The starting design is a 65-residue minibinder that lays three helices against the ATP-cone domain of the transcriptional repressor NrdR from Limosilactobacillus reuteri subsp. reuteri.

Target: LLVIKKDGTRQEFSRQKILNGIVRSAEKRPVSMERLTKIADKVEKQIRSIGESEVSSQIIGKFVMNELKGVDEIAYIRFASVYRQFKDVDA

Starting binder: SSFSLSERLEKLFEELAEKVVEALRSGGASEADLDKMFSAVFKVFKKMSNSDDDSLFYFIVDLFQ

In silico complex, binder last:
């Protein structure tokens, strides 16, 4: 499973990289590591359920953002502010 | 109260974040309005992190780039 980045390059899918991004978004927020880990697991399940060999980083970001919205609004806003700057990566 | 640049940026972030929360809860903001609001948040969030490559801002950016 490969992730298509903004510049068109491919990286191997990494649950840990997704988890790290989620944890960073929730820095200094009252959200347990257990909850953050469950977000990463759910996002991986959603990505793999697409059934494709390649997925865009944009769809991954959308799944993370949607899960964060239900967990902590500040973490969501931090993540979404970055996501919305990069969601339209095609020319 | 505090007057450092970092403390002023944190206060501005909180104010902008509150406005985004209100717009999301109301359901009345257009996508264009939300883009403007999140762009303002992005600029402040980036400035809060501008001197630290390991900052949470740049770590989130790395997920997409």
């Amino acid at each position: 499973l490969l992730v298509i980045k903004k510049d068109g390059t491919r990286q191997e899918f990494s649950r840990q990289k997704i988890l790290n991004g989620i944890v960073r978004s929730a820095e200094k927020r009252p959200v347990s590591m257990e909850r953050l880990t469950k977000i990463a697991d759910k996002v991986e399940k959603q990505i793999r359920s697409i059934g494709e060999s390649e997925v865009s980083s944009q769809i991954i970001g959308k799944f993370v953002m949607n899960e964060l919205k239900g967990v902590d609004e500040i973490a969501y806003i931090r993540f979404a502010s970055v996501y919305r700057q990069f969601k339209d990566v095609d020319a | 109260s505090s007057f450092s640049l970092s403390e002023r940026l944190e206060k501005l972030f909180e104010e902008l974040a509150e406005k985004v929360v209100e717009a999301l809860r109301s359901g009345g903001a257009s996508e264009a309005d939300l883009d403007k609001m999140f762009s303002a948040v992005f600029k402040v969030f980036k400035k809060m992190s501008n001197s630290d490559d390991d900052s949470l801002f740049y770590f989130i950016v790395d997920l997409f780039q």

Binder helices 1 and 2 cover the target helix carrying I77, S81 and V82, flanked by salt bridges to target E73 and R84. Helix 3 runs past target R24 and F79 to meet the strand at K5 and K6. All structures and outcomes here are computed, with nothing measured in an assay.

Each mutant is built from and compared with the reference, the best design so far. Its swaps carry forward only if it becomes the new reference.

Does I60Y+L63W cost us any binding? In helix 3, binder I60 rests on target S25, F79 and V82, while L63 touches K17 and F79 and makes a backbone hydrogen bond to K5.

Result: Yes, predicted binding falls. Y60 hydrogen-bonds to target G21 and S25, but W63 trades K5 and F79 for target I18 and I60. Neighbouring contacts go too, suggesting that the two big rings crowd this helix.

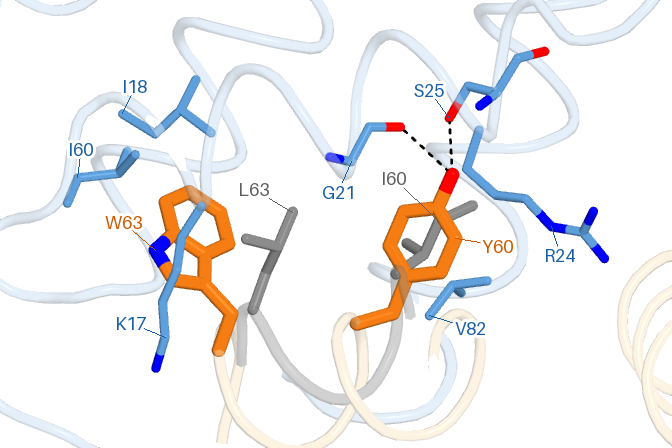
I60Y+L63W near target K17, I18, G21 and S25, with old side chains gray, new ones orange and target residues blue. Each close-up shows one of several predicted models, with close polar atoms joined by dashes; the description keeps to bonds found in a majority of the models.

Is the binder improved by A17E+L56T? A17 in helix 1 touches target I77, and L56 in helix 3 lies against target R24.

Result: It appears so in the prediction, and this becomes the reference. E17 touches target I74 and forms a salt bridge with R78; T56 keeps R24 and hydrogen-bonds to E27. Both give charged target residues a polar partner, so either could explain the gain.

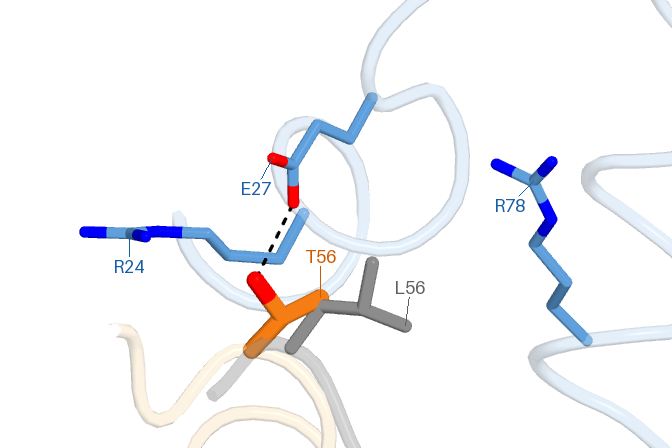
L56T with target R24, E27 and R78.

Hypothetically, would V20T make binding worse or better? V20, in helix 1, leans on target I77.

Result: Neither, as modelled. T20 still meets I77, probably because threonine has nearly the same branched shape as valine.

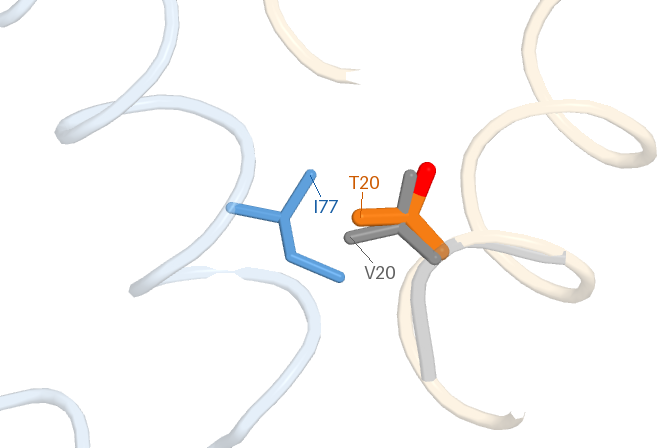
V20T beside target I77.

L34Q+V61I: good idea or bad idea? L34 in helix 2 only grazes target R84, and V61 in helix 3 touches target F86.

Result: Bad idea; predicted binding drops. Both new residues keep those contacts, but binder L24 loses target Y76 and I77. The helices may settle differently, though neither swap can be singled out.

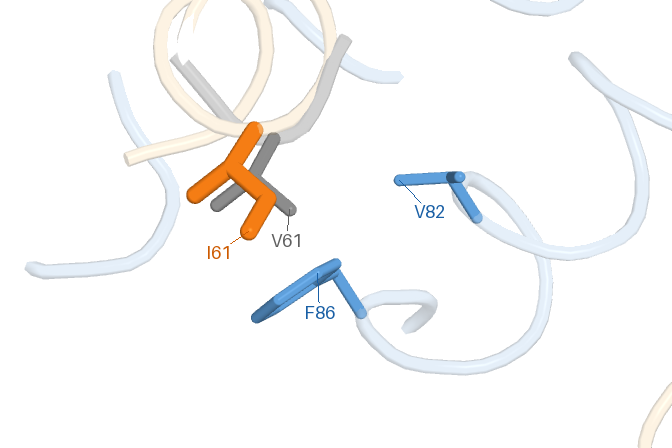
V61I with target V82 and F86.

If S55G were adopted, would it be worth keeping? S55 sits in a binder loop with no lasting hold on the target.

Result: Not especially; computed binding barely changes. Glycine finds no partner either.

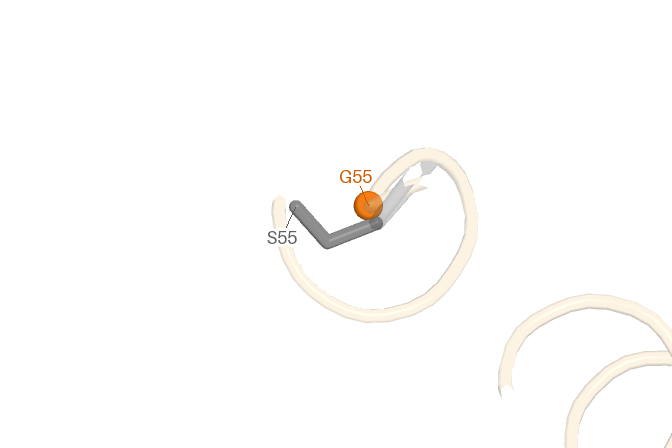
S55G, with no target residue close enough to draw.

True or false: E17Y+D35G+V41Q+D54Y would cost some binding. Binder E17, D35 in helix 2 and D54 in the loop form salt bridges with target R78, R84 and R24 respectively. V41 in helix 2 covers target I77 and S81.

Result: True, and the predicted loss is large. The binder can no longer be placed reliably, so its new contacts are unknown. Stripping three arginines of their acidic partners while making a greasy contact polar is a plausible cause.

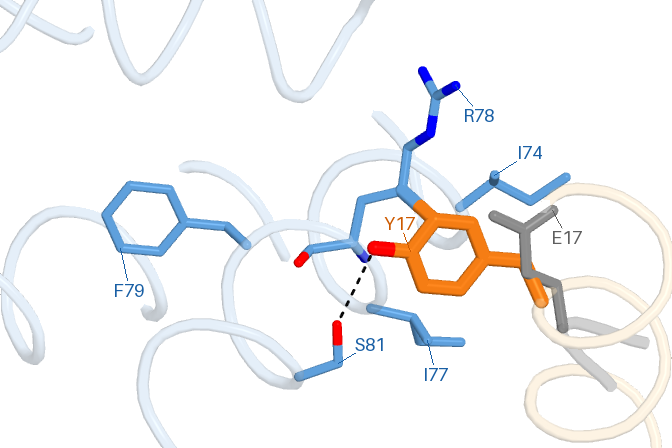
E17Y with target I74, I77 and R78.

Does F38E+L63F cost us anything? F38 in helix 2 spans target I77, A80, S81 and R84, while L63 nestles among target K17, I18 and F79.

Result: Yes, a great deal of predicted binding, and no trustworthy bound arrangement emerges. A charge on the largely nonpolar patch under F38 is probably costly, and a ring at 63 may fit poorly too.

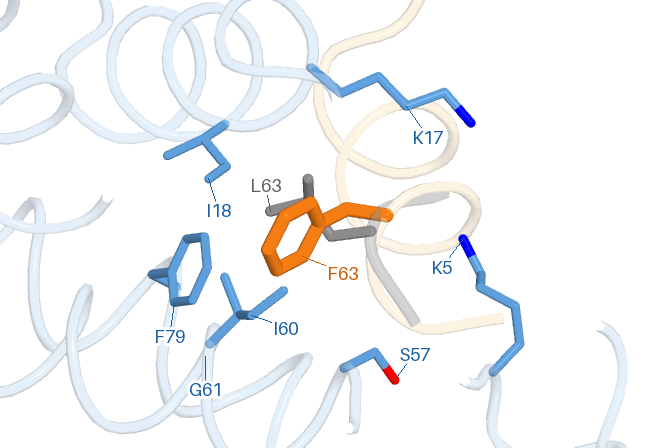
L63F with target K5, K17, I18 and F79.

Is the binder improved by V20L? This lengthens the helix 1 valine that touches target I77.

Result: It appears not; predicted binding is about the same. L20 stays on I77, and binder V21 and R25 add contacts with target I77 and E73. There seems to be room for a larger side chain, but no reward.

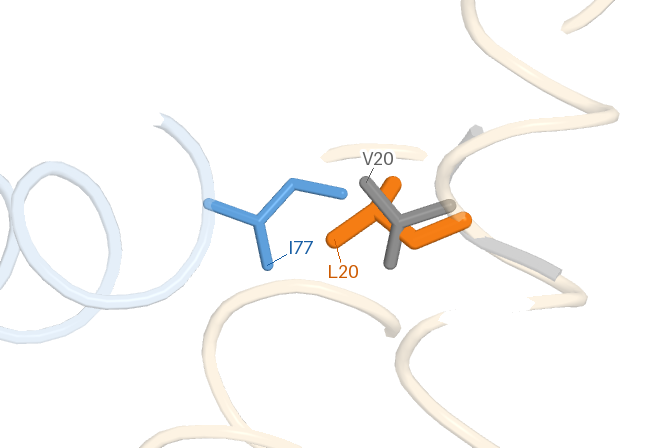
V20L beside target I77.

Would S39Q+F59Y make binding worse or better? S39 in helix 2 brushes target Q85, and F59 in helix 3 lies along target R24.

Result: Neither, by the computation. Q39 has no regular partner, while Y59 keeps R24 and reaches target N20. Tyrosine preserves the flat ring, which likely serves the arginine equally well.

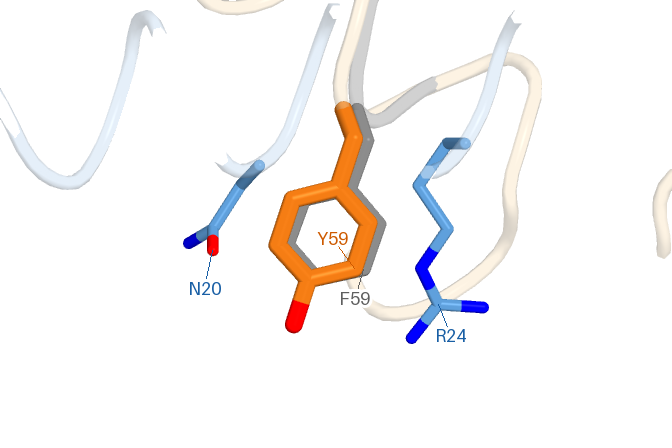
F59Y with target N20 and R24.

How about E31M+L63G: good idea or bad? E31 in helix 2 pairs with the charge of target R84, and L63 fills the space by target K17, I18 and F79.

Result: Bad idea; predicted binding drops sharply, leaving the binder's placement uncertain. Methionine cannot form the salt bridge, and glycine both removes a hydrophobic side chain and tends to loosen helices. Either could contribute.

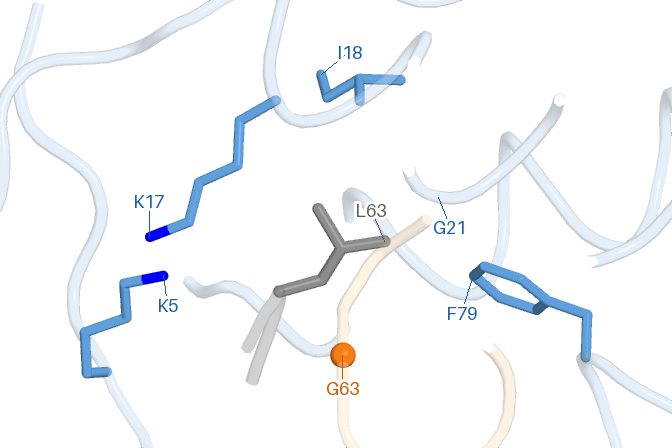
L63G, laid onto the earlier design's pose, with target K17, I18 and F79.

Would L34W+D62Y+F64V+Q65N be worth keeping? L34 skims target R84, and D62 in helix 3 forms a salt bridge with target K17. F64 sits among target S57, G61, F79, V82 and Y83, its backbone bonded to that of K6, and the terminal Q65 touches target F86.

Result: No, predicted binding declines steeply. W34 still only skims R84, and Y62 loses the salt bridge. V64 retains F79 and Y83 and bonds to S57 through the backbone, while N65 takes over the K6 bond. The binder's tail seems to shift, but the blame cannot be divided.

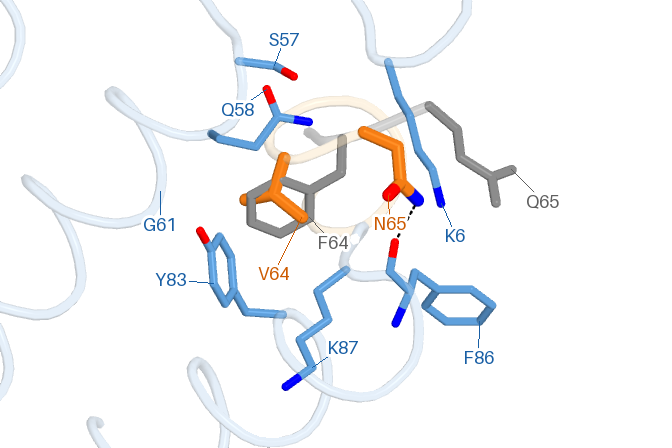
F64V+Q65N with target K6, S57, Y83 and F86.

True or false: F64L alone would cost binding. It removes the binder ring lodged between target G61, F79, V82 and Y83.

Result: False; modelled binding is retained. L64 holds F79, V82 and Y83 and gains a backbone hydrogen bond to target S57, although its K6 bond and binder L63's bond to K5 disappear. A sizeable hydrophobic side chain may be enough here.

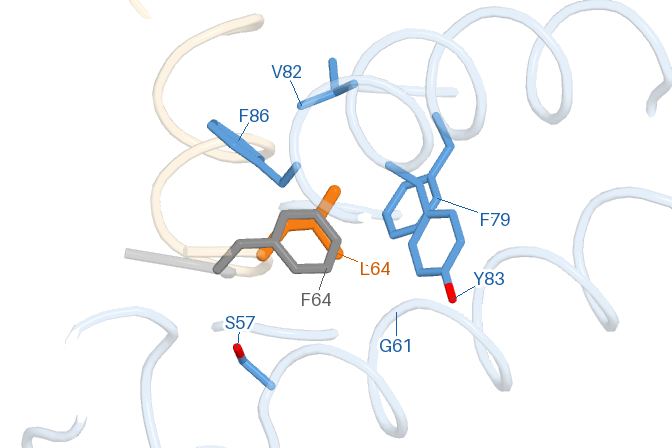
F64L with target S57, F79, V82 and Y83.

Does F59M cost us anything? The ring of binder F59 rests against target R24.

Result: No cost; predicted binding holds. M59 touches R24 and N20, suggesting that a flexible chain can stand in for the ring.

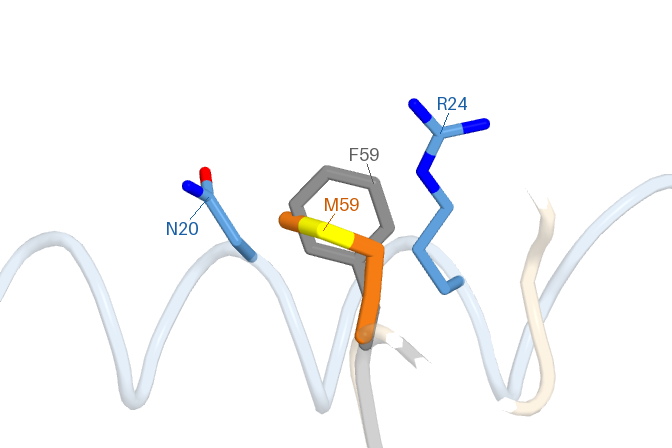
F59M with target N20 and R24.

Is the binder improved by E17Q+L34P+T56S+F64M? E17 pairs with target R78, L34 is just within reach of R84, T56 contacts R24 and E27, and F64 occupies the hollow by F79 and Y83.

Result: It appears not; predicted binding is far worse, with no dependable structure to inspect. Proline inside helix 2 is a natural suspect because it interrupts backbone hydrogen bonding, but the lost charge at 17 and the other swaps may matter too.

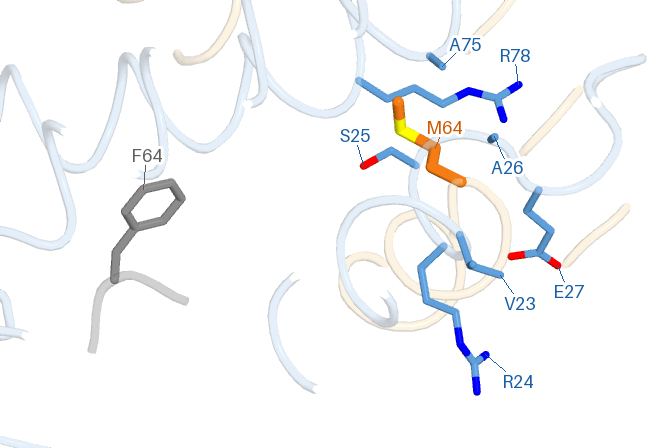
F64M, laid onto the earlier design's pose, with target R24, S25, E27 and R78.

Hypothetically, would L34A make binding worse or better? This helix 2 leucine makes only glancing contact with target R84.

Result: Worse, as predicted. A34 still grazes R84, but binder V21 picks up target I74 and I77 while L24 loses Y76, as it did in the mutant containing L34Q. Direct contact doesn't explain the drop; L34 may help position helix 1.

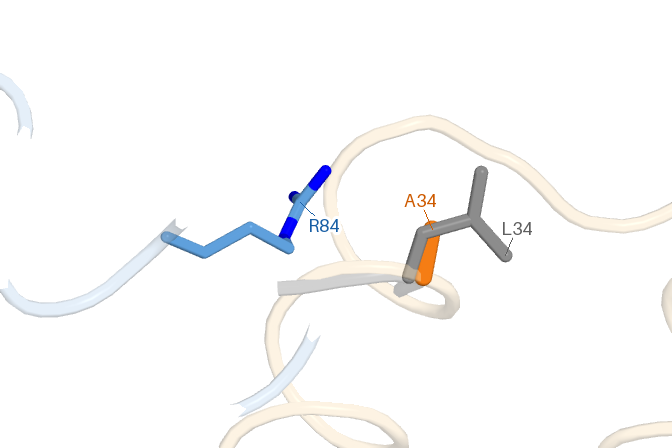
L34A beside target R84.

D54G+L63I: good idea or bad idea? Binder loop residue D54 has a salt bridge to target R24 but also sits near the negative E27. L63 touches target K17, I18 and F79.

Result: Neither, really. Computed binding holds steady. G54 lets go of the target, while I63 keeps leucine's contacts, including the backbone bond to K5.

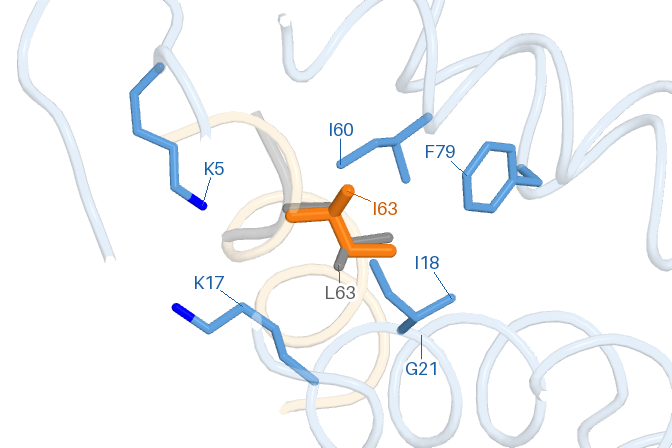
L63I with target K5, K17, I18 and F79.

If L63I were adopted alone, would it be worth keeping? The same leucine by target K17, I18 and F79 changes, with binder D54 left in place.

Result: Yes, predicted binding improves, and this becomes the reference. I63 keeps I18, F79 and the K5 bond but leaves K17. It gains no partner, so a better-fitting shape is only a guess. The comparison suggests that D54G cancelled the benefit in the previous mutant.

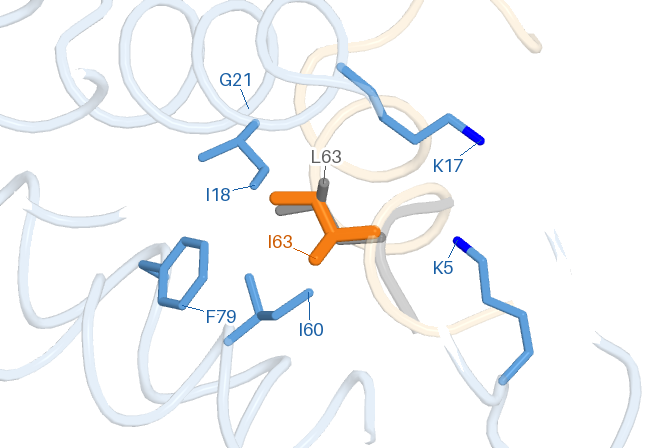
L63I among target K17, I18, G21 and F79.

True or false: N50E+F59Q would cost binding. N50 in helix 2 has no consistent target contact, while F59 now touches target N20 and R24.

Result: False; predicted binding is retained. E50 stays unpartnered, Q59 lies along R24 and hydrogen-bonds to it, and binder E10 gains a salt bridge to target K28. These polar contacts may make up for the missing ring.

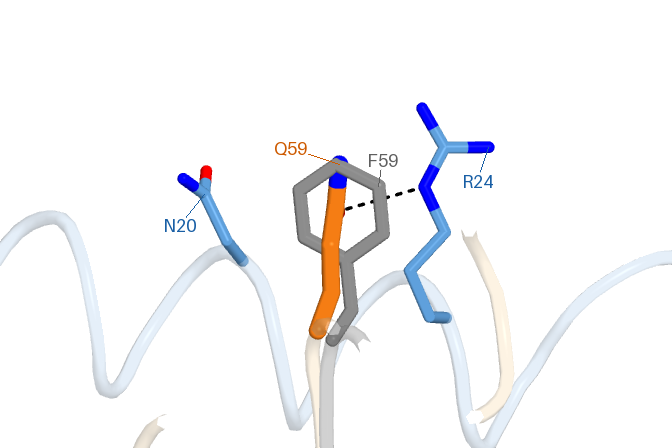
F59Q with target N20 and R24.

Does V21A+F42G+S55G+F57Y cost us any binding? V21 in helix 1 touches target E73, and F42 in helix 2 covers S81, V82 and Q85. In the loop S55 now brushes target R24, and F57 in helix 3 meets V82.

Result: No, it gains predicted binding and becomes the reference. A21 keeps E73, G42 hardly reaches the target, and G55 has no steady contact. Y57 keeps V82 and adds a hydrogen bond to Q85. Elsewhere, binder E10 pairs with target K28 and E17 settles against R78. Removing the F42 ring might let tyrosine reach Q85, but no single swap can take the credit.

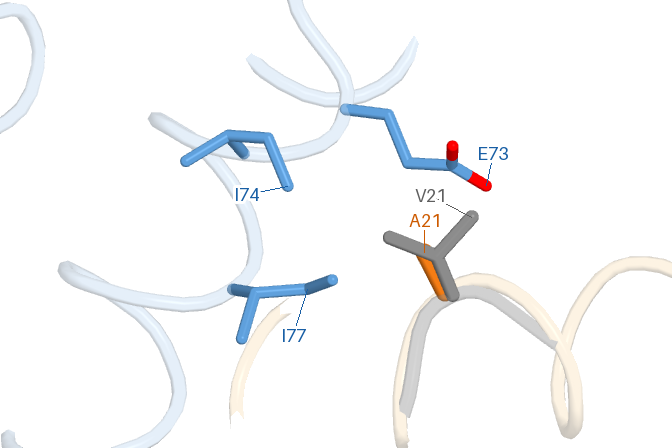
V21A with target E73, I74 and I77.

That mutant is the best design overall. It carries A17E+V21A+F42G+S55G+L56T+F57Y+L63I and is predicted to bind far better than the start, with a confidently modelled interface.

Final binder: SSFSLSERLEKLFEELEEKVAEALRSGGASEADLDKMFSAVGKVFKKMSNSDDDGTYYFIVDIFQ

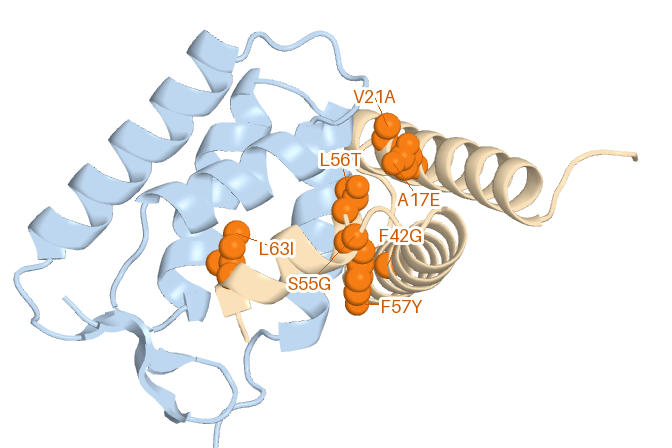
The final complex, with the target pale blue, the binder pale orange and side chains that differ from the start as orange spheres.

So what does this target want? The predictions favor a hydrophobic centre in two parts. Binder V20, L24, F38 and F45 cover the target helix around I77, S81 and V82, while binder I60, I63 and F64 surround target F79. Isoleucine does best among the residues tried at 63, and 64 accepts phenylalanine or leucine.

Around that centre, they favor matched polar partners: binder E17 for target R78, E31 and D35 for R84, D62 for K17, and hydroxyls at 56 and 57 for E27 and Q85. The evidence for these comes from combined swaps, so their individual worth is uncertain. Binder positions 20, 55 and 59 are forgiving.

The predictions also favor keeping binder L34, despite its slight contact with the target, and probably D54. They argue against combinations that strip salt bridges, put a charge at 38, or place a large ring or glycine at 63.